# Substitutions in a Minibinder Against a Paenibacillus Glutathione Transferase

The target, a glutathione transferase from Paenibacillus, is represented by this sequence: MSASLSNVELPYYAVIFTSQRTIGDQGYGQMADQMESLGQDQTGFLGIESYRKSSGAGVTISYWKTLEDIRQWKSNPVHQIAQDRGKAKWYQSYSVKVCKVERAYDFEHEDIE

The starting design is a 71-residue minibinder with three helices: NNNDGAPPIDADDMYRFALLVYGMIRIHKREGGKGKQAFVERVRNMFREQFGEEHQADEEEFLAAVRKVLQ

Binder helix 1 lies across a largely hydrophobic target surface formed by M31, M35, L38, F45, I48, W64 and W73. It begins near target R21, R52 and W90 and ends beside the target loop carrying Q42 and T43. Helix 2 touches target M31, while helix 3 follows the target helix bearing P77, V78, I81 and R85.

All structures and effects on binding described here come from computational prediction, not from experiment. Each variant is built on and compared with the baseline, the best design up to that point, and substitutions always refer to the binder.

## 1. P8L+L19K

P8L+L19K is expected to reduce affinity sharply. In the baseline, loop residue P8 rests on target W90, and L19 in helix 1 sits against target F45, W64 and W73. The variant cannot be placed reliably on the target. Burying a charged lysine among aromatic rings is a likely cause, although P8L may contribute.

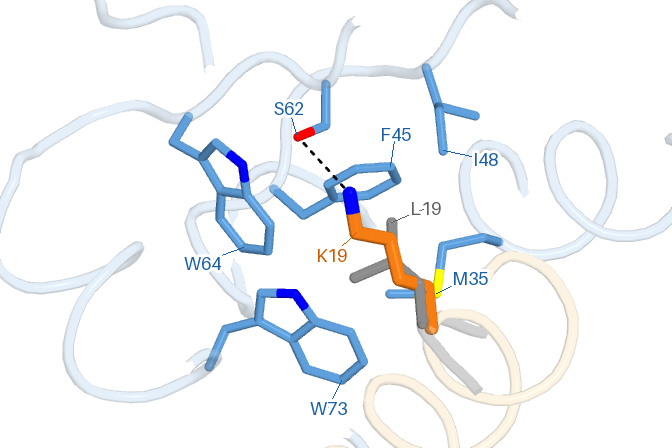
L19K near target F45, W64 and W73, with the old side chain in gray, the new one in orange and target residues in blue. Dashes in these pictures mark polar contacts in a single prediction; only those that persist from model to model count as bonds in the text.

## 2. G23L+R30L

G23L+R30L is expected to enhance affinity and becomes the baseline. Glycine at position 23 of helix 1 hardly reaches the target, whereas leucine meets target M35, L38, T43 and F45. Position 30 loses its hydrogen bonds to target Q42 but stays in contact. Filling the hydrophobic space beside position 23 plausibly outweighs that loss.

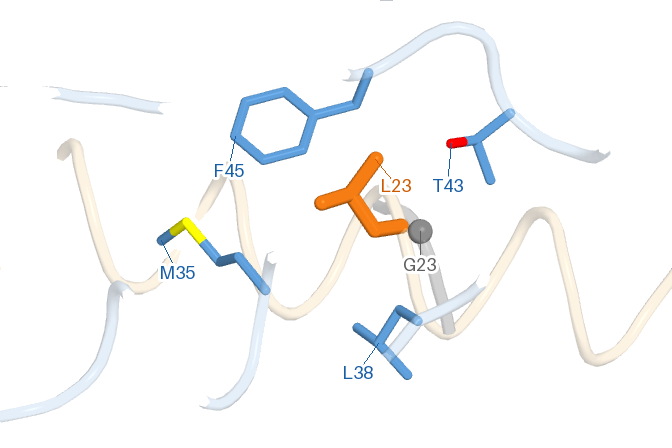
G23L with target M35, L38, T43 and F45.

## 3. D12E+R16L+I27R

Predicted affinity is essentially unchanged by D12E+R16L+I27R, so the baseline stays. E12 keeps the salt bridge to target R52, loses that to R21, and hydrogen bonds to T60 instead of Y91. L16 gives up arginine's packing and its hydrogen bond to target S50, while R27 bonds to the backbone of target S37. These gains and losses along helix 1 may cancel.

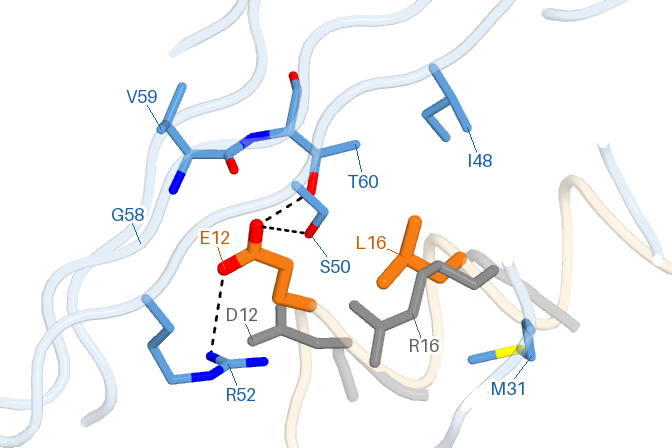
D12E and R16L with target M31, S50, R52 and T60.

## 4. D10Y+L19M+L23I

The combination D10Y+L19M+L23I is expected to reduce affinity and is set aside. Tyrosine at loop position 10 replaces a salt bridge to target R21 with packing. M19 reaches additionally to target I48 and S62, and I23 exchanges target M35 and T43 for W64. Either the lost charge pair or a poorer fit of the leucine replacements could be responsible.

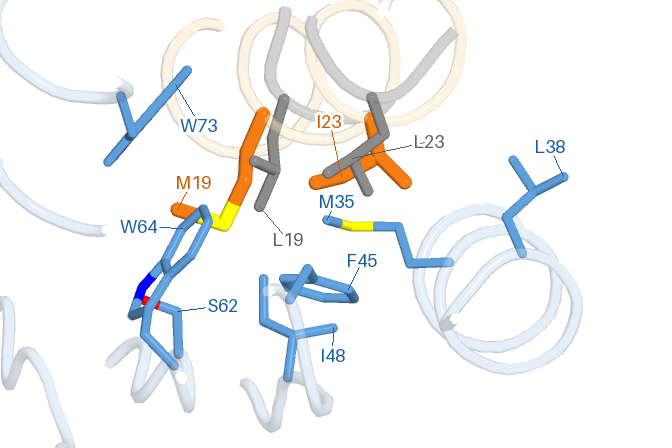
L19M and L23I among target M35, L38, F45, W64 and W73.

## 5. A11F+D13M+R16M

With A11F+D13M+R16M, expected affinity holds steady, and the baseline is retained. Early in helix 1, F11 reaches target F17, G86 and Y94, and both methionines lie against target Y28 and M31. Hydrogen bonds to target S50, Y91 and W73 are lost, perhaps offsetting the added hydrophobic contact.

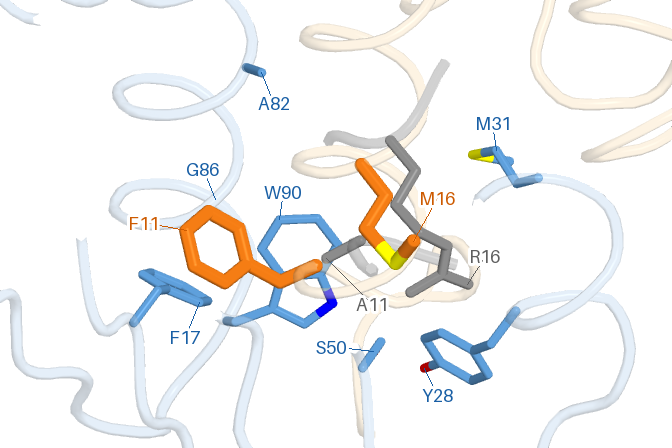
R16M and A11F with target F17, Y28, M31 and W90.

## 6. D10N+L19S

A large reduction in affinity is expected from D10N+L19S, which is discarded. No dependable binding arrangement emerges. Asparagine removes the charge that pairs with target R21, and serine is probably too small and polar to replace leucine against target M35, F45, W64 and W73.

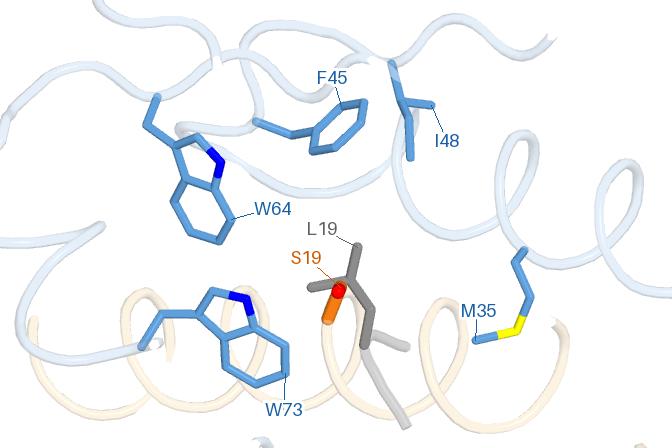
L19S with target M35, F45, W64 and W73.

## 7. F17M+Y22T

F17M+Y22T is expected to reduce affinity greatly and is not kept. Binder position 17 still touches target M31. Further along helix 1, Y22 lies against target W64, Q72, W73 and N76 and hydrogen bonds to the W73 backbone, but threonine retains only the packing with W73. Loss of the long aromatic side chain therefore seems the likelier cause.

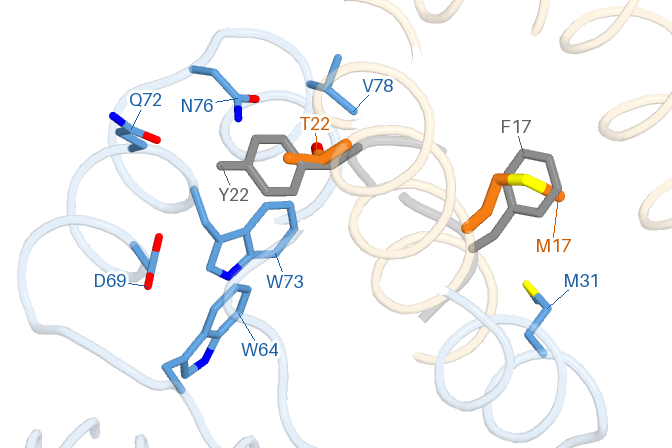
Y22T and F17M with target M31, W64, Q72, W73 and N76.

## 8. D10L+L19V

Affinity is expected to fall with D10L+L19V, leaving the baseline in place. L10 touches target R21 but cannot form a salt bridge. V19 keeps target F45 and W73 and gains I48, while losing M35 and W64. Valine's hydrophobicity may explain why this variant fares less poorly than those with lysine or serine here.

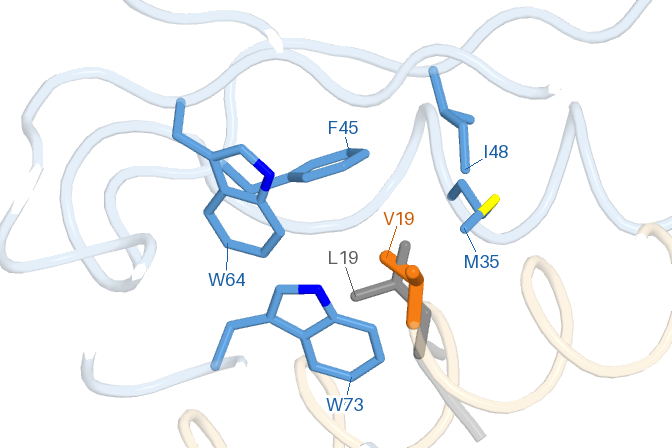
L19V with target M35, F45, I48, W64 and W73.

## 9. D12K+R16P+L19I

D12K+R16P+L19I is expected to reduce affinity and is dropped. Lysine removes the salt bridges to target R21 and R52 and brings positive charge near them. Proline loses the hydrogen bond to target S50 and may strain helix 1. I19 keeps leucine's partners, so the contacts point more toward the other two substitutions.

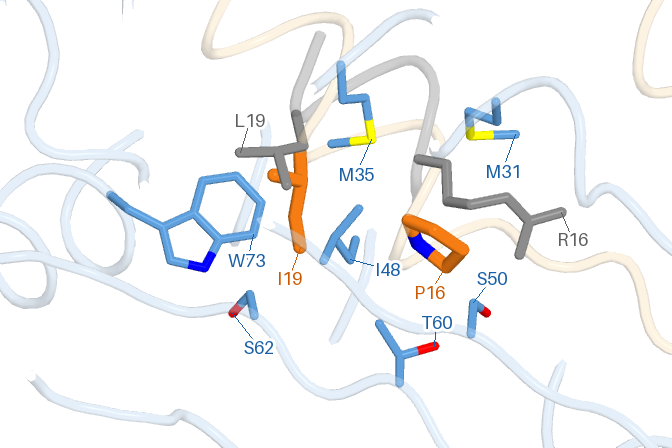
L19I and R16P with target M31, M35, S50 and W73.

## 10. D12Q

On its own, D12Q is expected to enhance affinity, and it joins the baseline. Aspartate pairs with target R21 and R52. Glutamine instead settles against the target strands at F17, G58 and V59, hydrogen bonding to S19, T60 and the backbone of G58 and T60. Its neutral amide both donates and accepts hydrogen bonds, which may suit this site better than a charge. Binder D13 takes over the salt bridge to target R52.

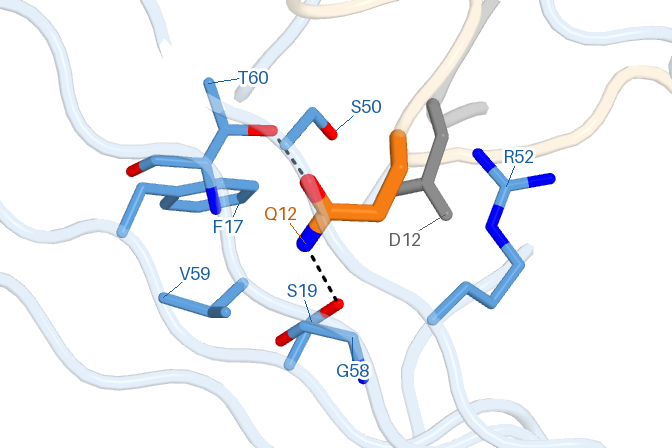
D12Q with target F17, S19, G58, V59 and T60.

## 11. A11V+L19G+R26Y

A11V+L19G+R26Y is expected to reduce affinity severely and is rejected. Its placement on the target is uncertain. In the baseline, A11 touches target W90 and Y91, and R26 hydrogen bonds to target Q72. Glycine removes the side chain that fills the aromatic pocket and may loosen helix 1, though its effect cannot be separated from the others.

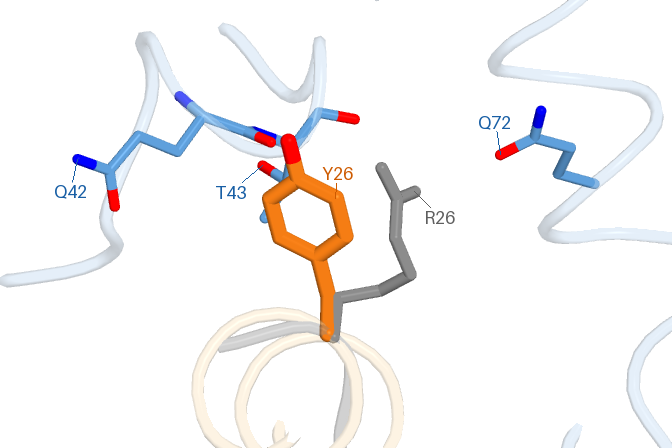
R26Y near target Q42, T43 and Q72, with the variant superimposed on the baseline pose.

## 12. Q50W+V69S

Enhanced affinity is expected for Q50W+V69S, which becomes the baseline. In helix 2, Q50 has no persistent partner, whereas tryptophan lies on target M31. In helix 3, serine keeps valine's contact with target P77 and adds a hydrogen bond to N76. The added nonpolar contact, the polar bond or both could account for the gain.

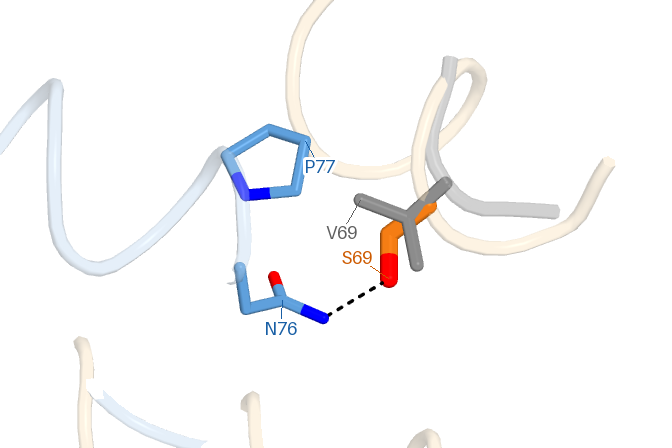
V69S with target N76 and P77.

## 13. I27R

I27R alone has no appreciable effect on predicted affinity and is not adopted. Isoleucine rests on target Q42, while arginine only grazes L38, D41 and Q42. Binder L23 picks up contact with target Q42, which may compensate.

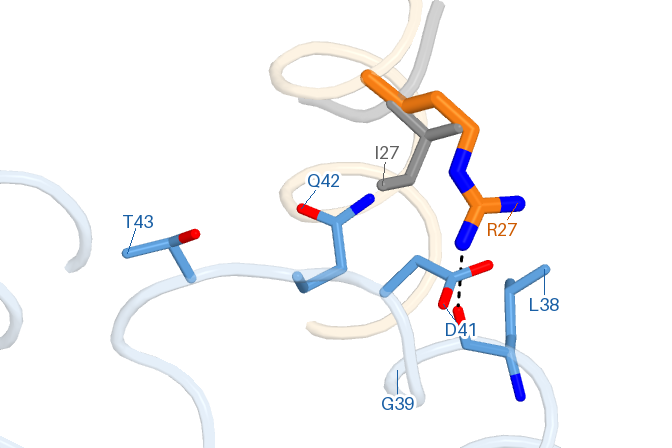
I27R with target L38, D41 and Q42.

## 14. L23Q+L30A+D58S

L23Q+L30A+D58S leaves expected affinity about level, and the baseline stands. Q23 keeps target T43 and F45 but loses L38, A30 scarcely reaches target Q42, and S58 in helix 3 forfeits the salt bridge to target R85. The contacts do not explain why these losses are tolerated.

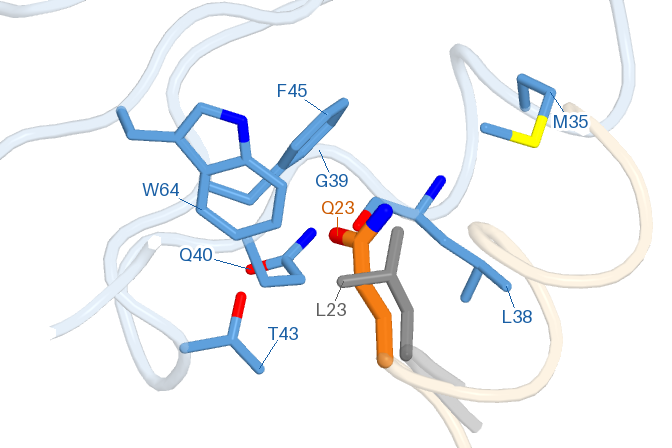
L23Q with target L38, T43 and F45.

## 15. L23Y+I25M+K68R

Reduced affinity is expected from L23Y+I25M+K68R, so it is not carried forward. Y23 contacts target M35 and F45 and hydrogen bonds to the L38 backbone. M25 gains target V78, while R68 largely withdraws from target P77. Tyrosine may be too bulky for its site, but the contacts single out no cause.

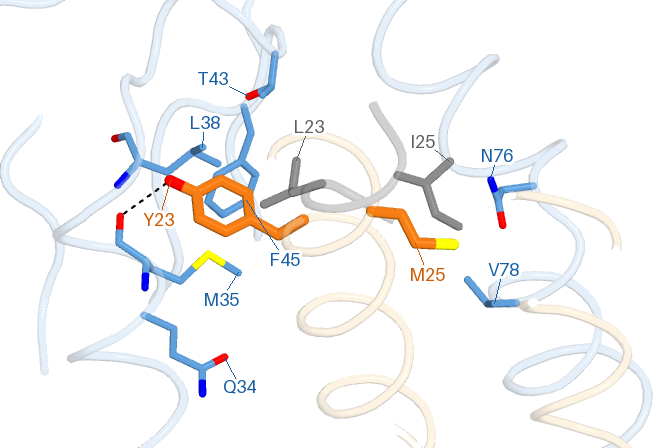
L23Y and I25M with target M35, L38, F45 and V78.

## 16. P8L+R16W

The pair P8L+R16W is expected to reduce affinity and is set aside. Loop position 8 shifts from target I23 to W90. Tryptophan keeps arginine's packing partners, adds target Y28, A32 and M35, and removes a positive charge near target R52. These apparently favorable changes leave the result unexplained.

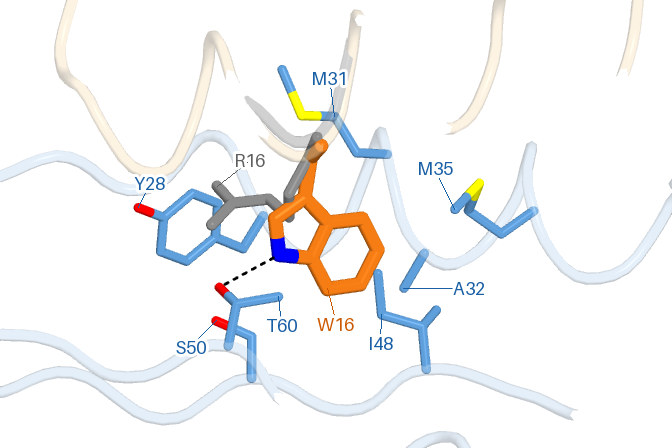
R16W with target Y28, M31, A32, M35 and I48.

## 17. L30R+W50Q

Little change in affinity is expected from L30R+W50Q, and the baseline remains. Both substitutions restore starting residues. R30 only skims target D41 and Q42, where leucine rests on Q42, and Q50 maintains contact with target M31. This suggests that tryptophan is not essential at position 50.

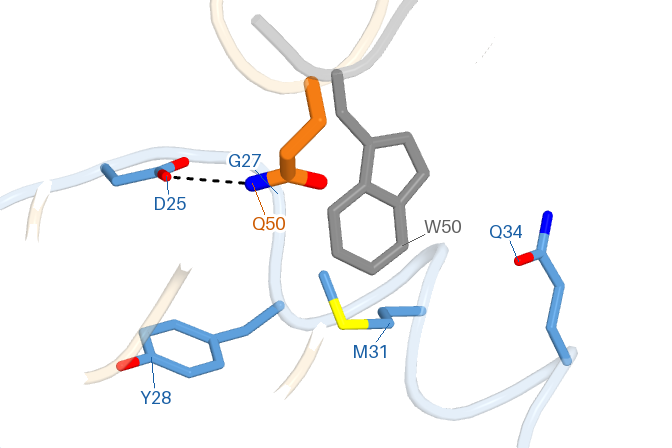
W50Q with target G27, M31 and Q34.

## 18. A11I+I27R+L30R

A11I+I27R+L30R is expected to enhance affinity and is adopted. Where alanine touches target W90 and Y91, I11 fits against F17, G86, Q92 and Y94, and its backbone hydrogen bonds to Q92. Both arginines leave target Q42: R27 bonds to the target S37 backbone, and R30 forms a salt bridge with target D41. Each arginine appears earlier in variants of unchanged predicted affinity, which hints at a role for I11, although the three may act together.

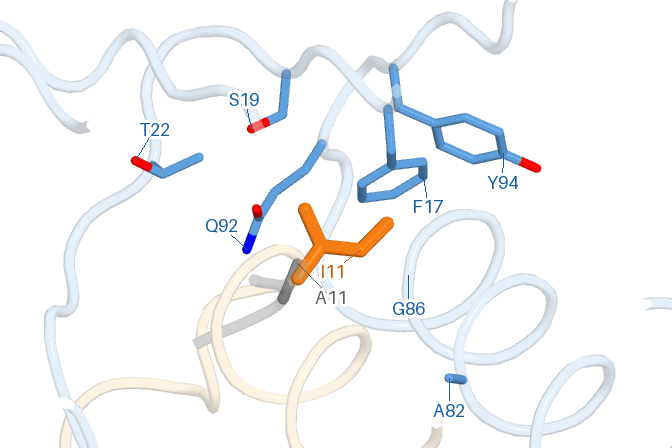
A11I with target F17, G86, Q92 and Y94.

## The final design and what the target favors

The best design overall carries A11I+D12Q+G23L+I27R+Q50W+V69S: NNNDGAPPIDIQDMYRFALLVYLMIRRHKREGGKGKQAFVERVRNMFREWFGEEHQADEEEFLAAVRKSLQ

Its interface is modelled with confidence, and its expected affinity is far above that of the starting design.

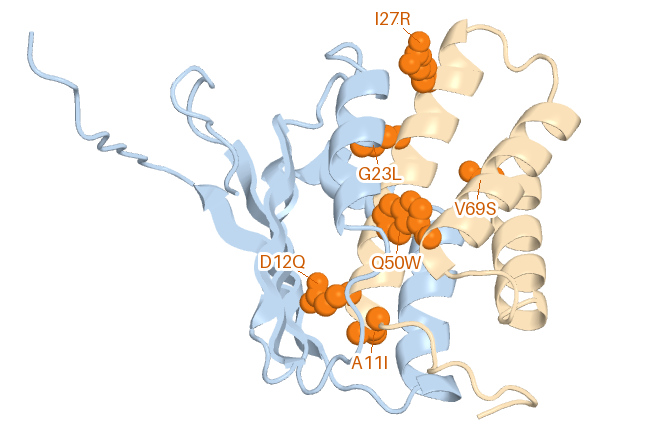
The final complex, with the target in pale blue, the binder in pale orange and side chains that differ from the start as orange spheres.

The predictions favor a binder whose first helix presents a closely fitting hydrophobic face: leucine at 19 against target F45, W64 and W73, tyrosine at 22 along target W73 and N76, and a medium-sized residue such as leucine at 23. Near the start of that helix, they favor glutamine at 12 to hydrogen bond with the target strands, the only gain traced to a single substitution, and probably isoleucine at 11.

The periphery appears more permissive. The favored design places arginines at 27 and 30 near target S37 and D41, tryptophan at 50 on target M31, and serine at 69 beside target N76, but none is shown to help alone.

The predictions chiefly discourage replacing binder L19, especially with a charged, polar or very small residue; every such variant loses predicted affinity, though each carries other substitutions too. With the same caveat, they disfavor shortening Y22, removing the charge of D10, and introducing lysine at 12, proline or tryptophan at 16, or tyrosine at 23.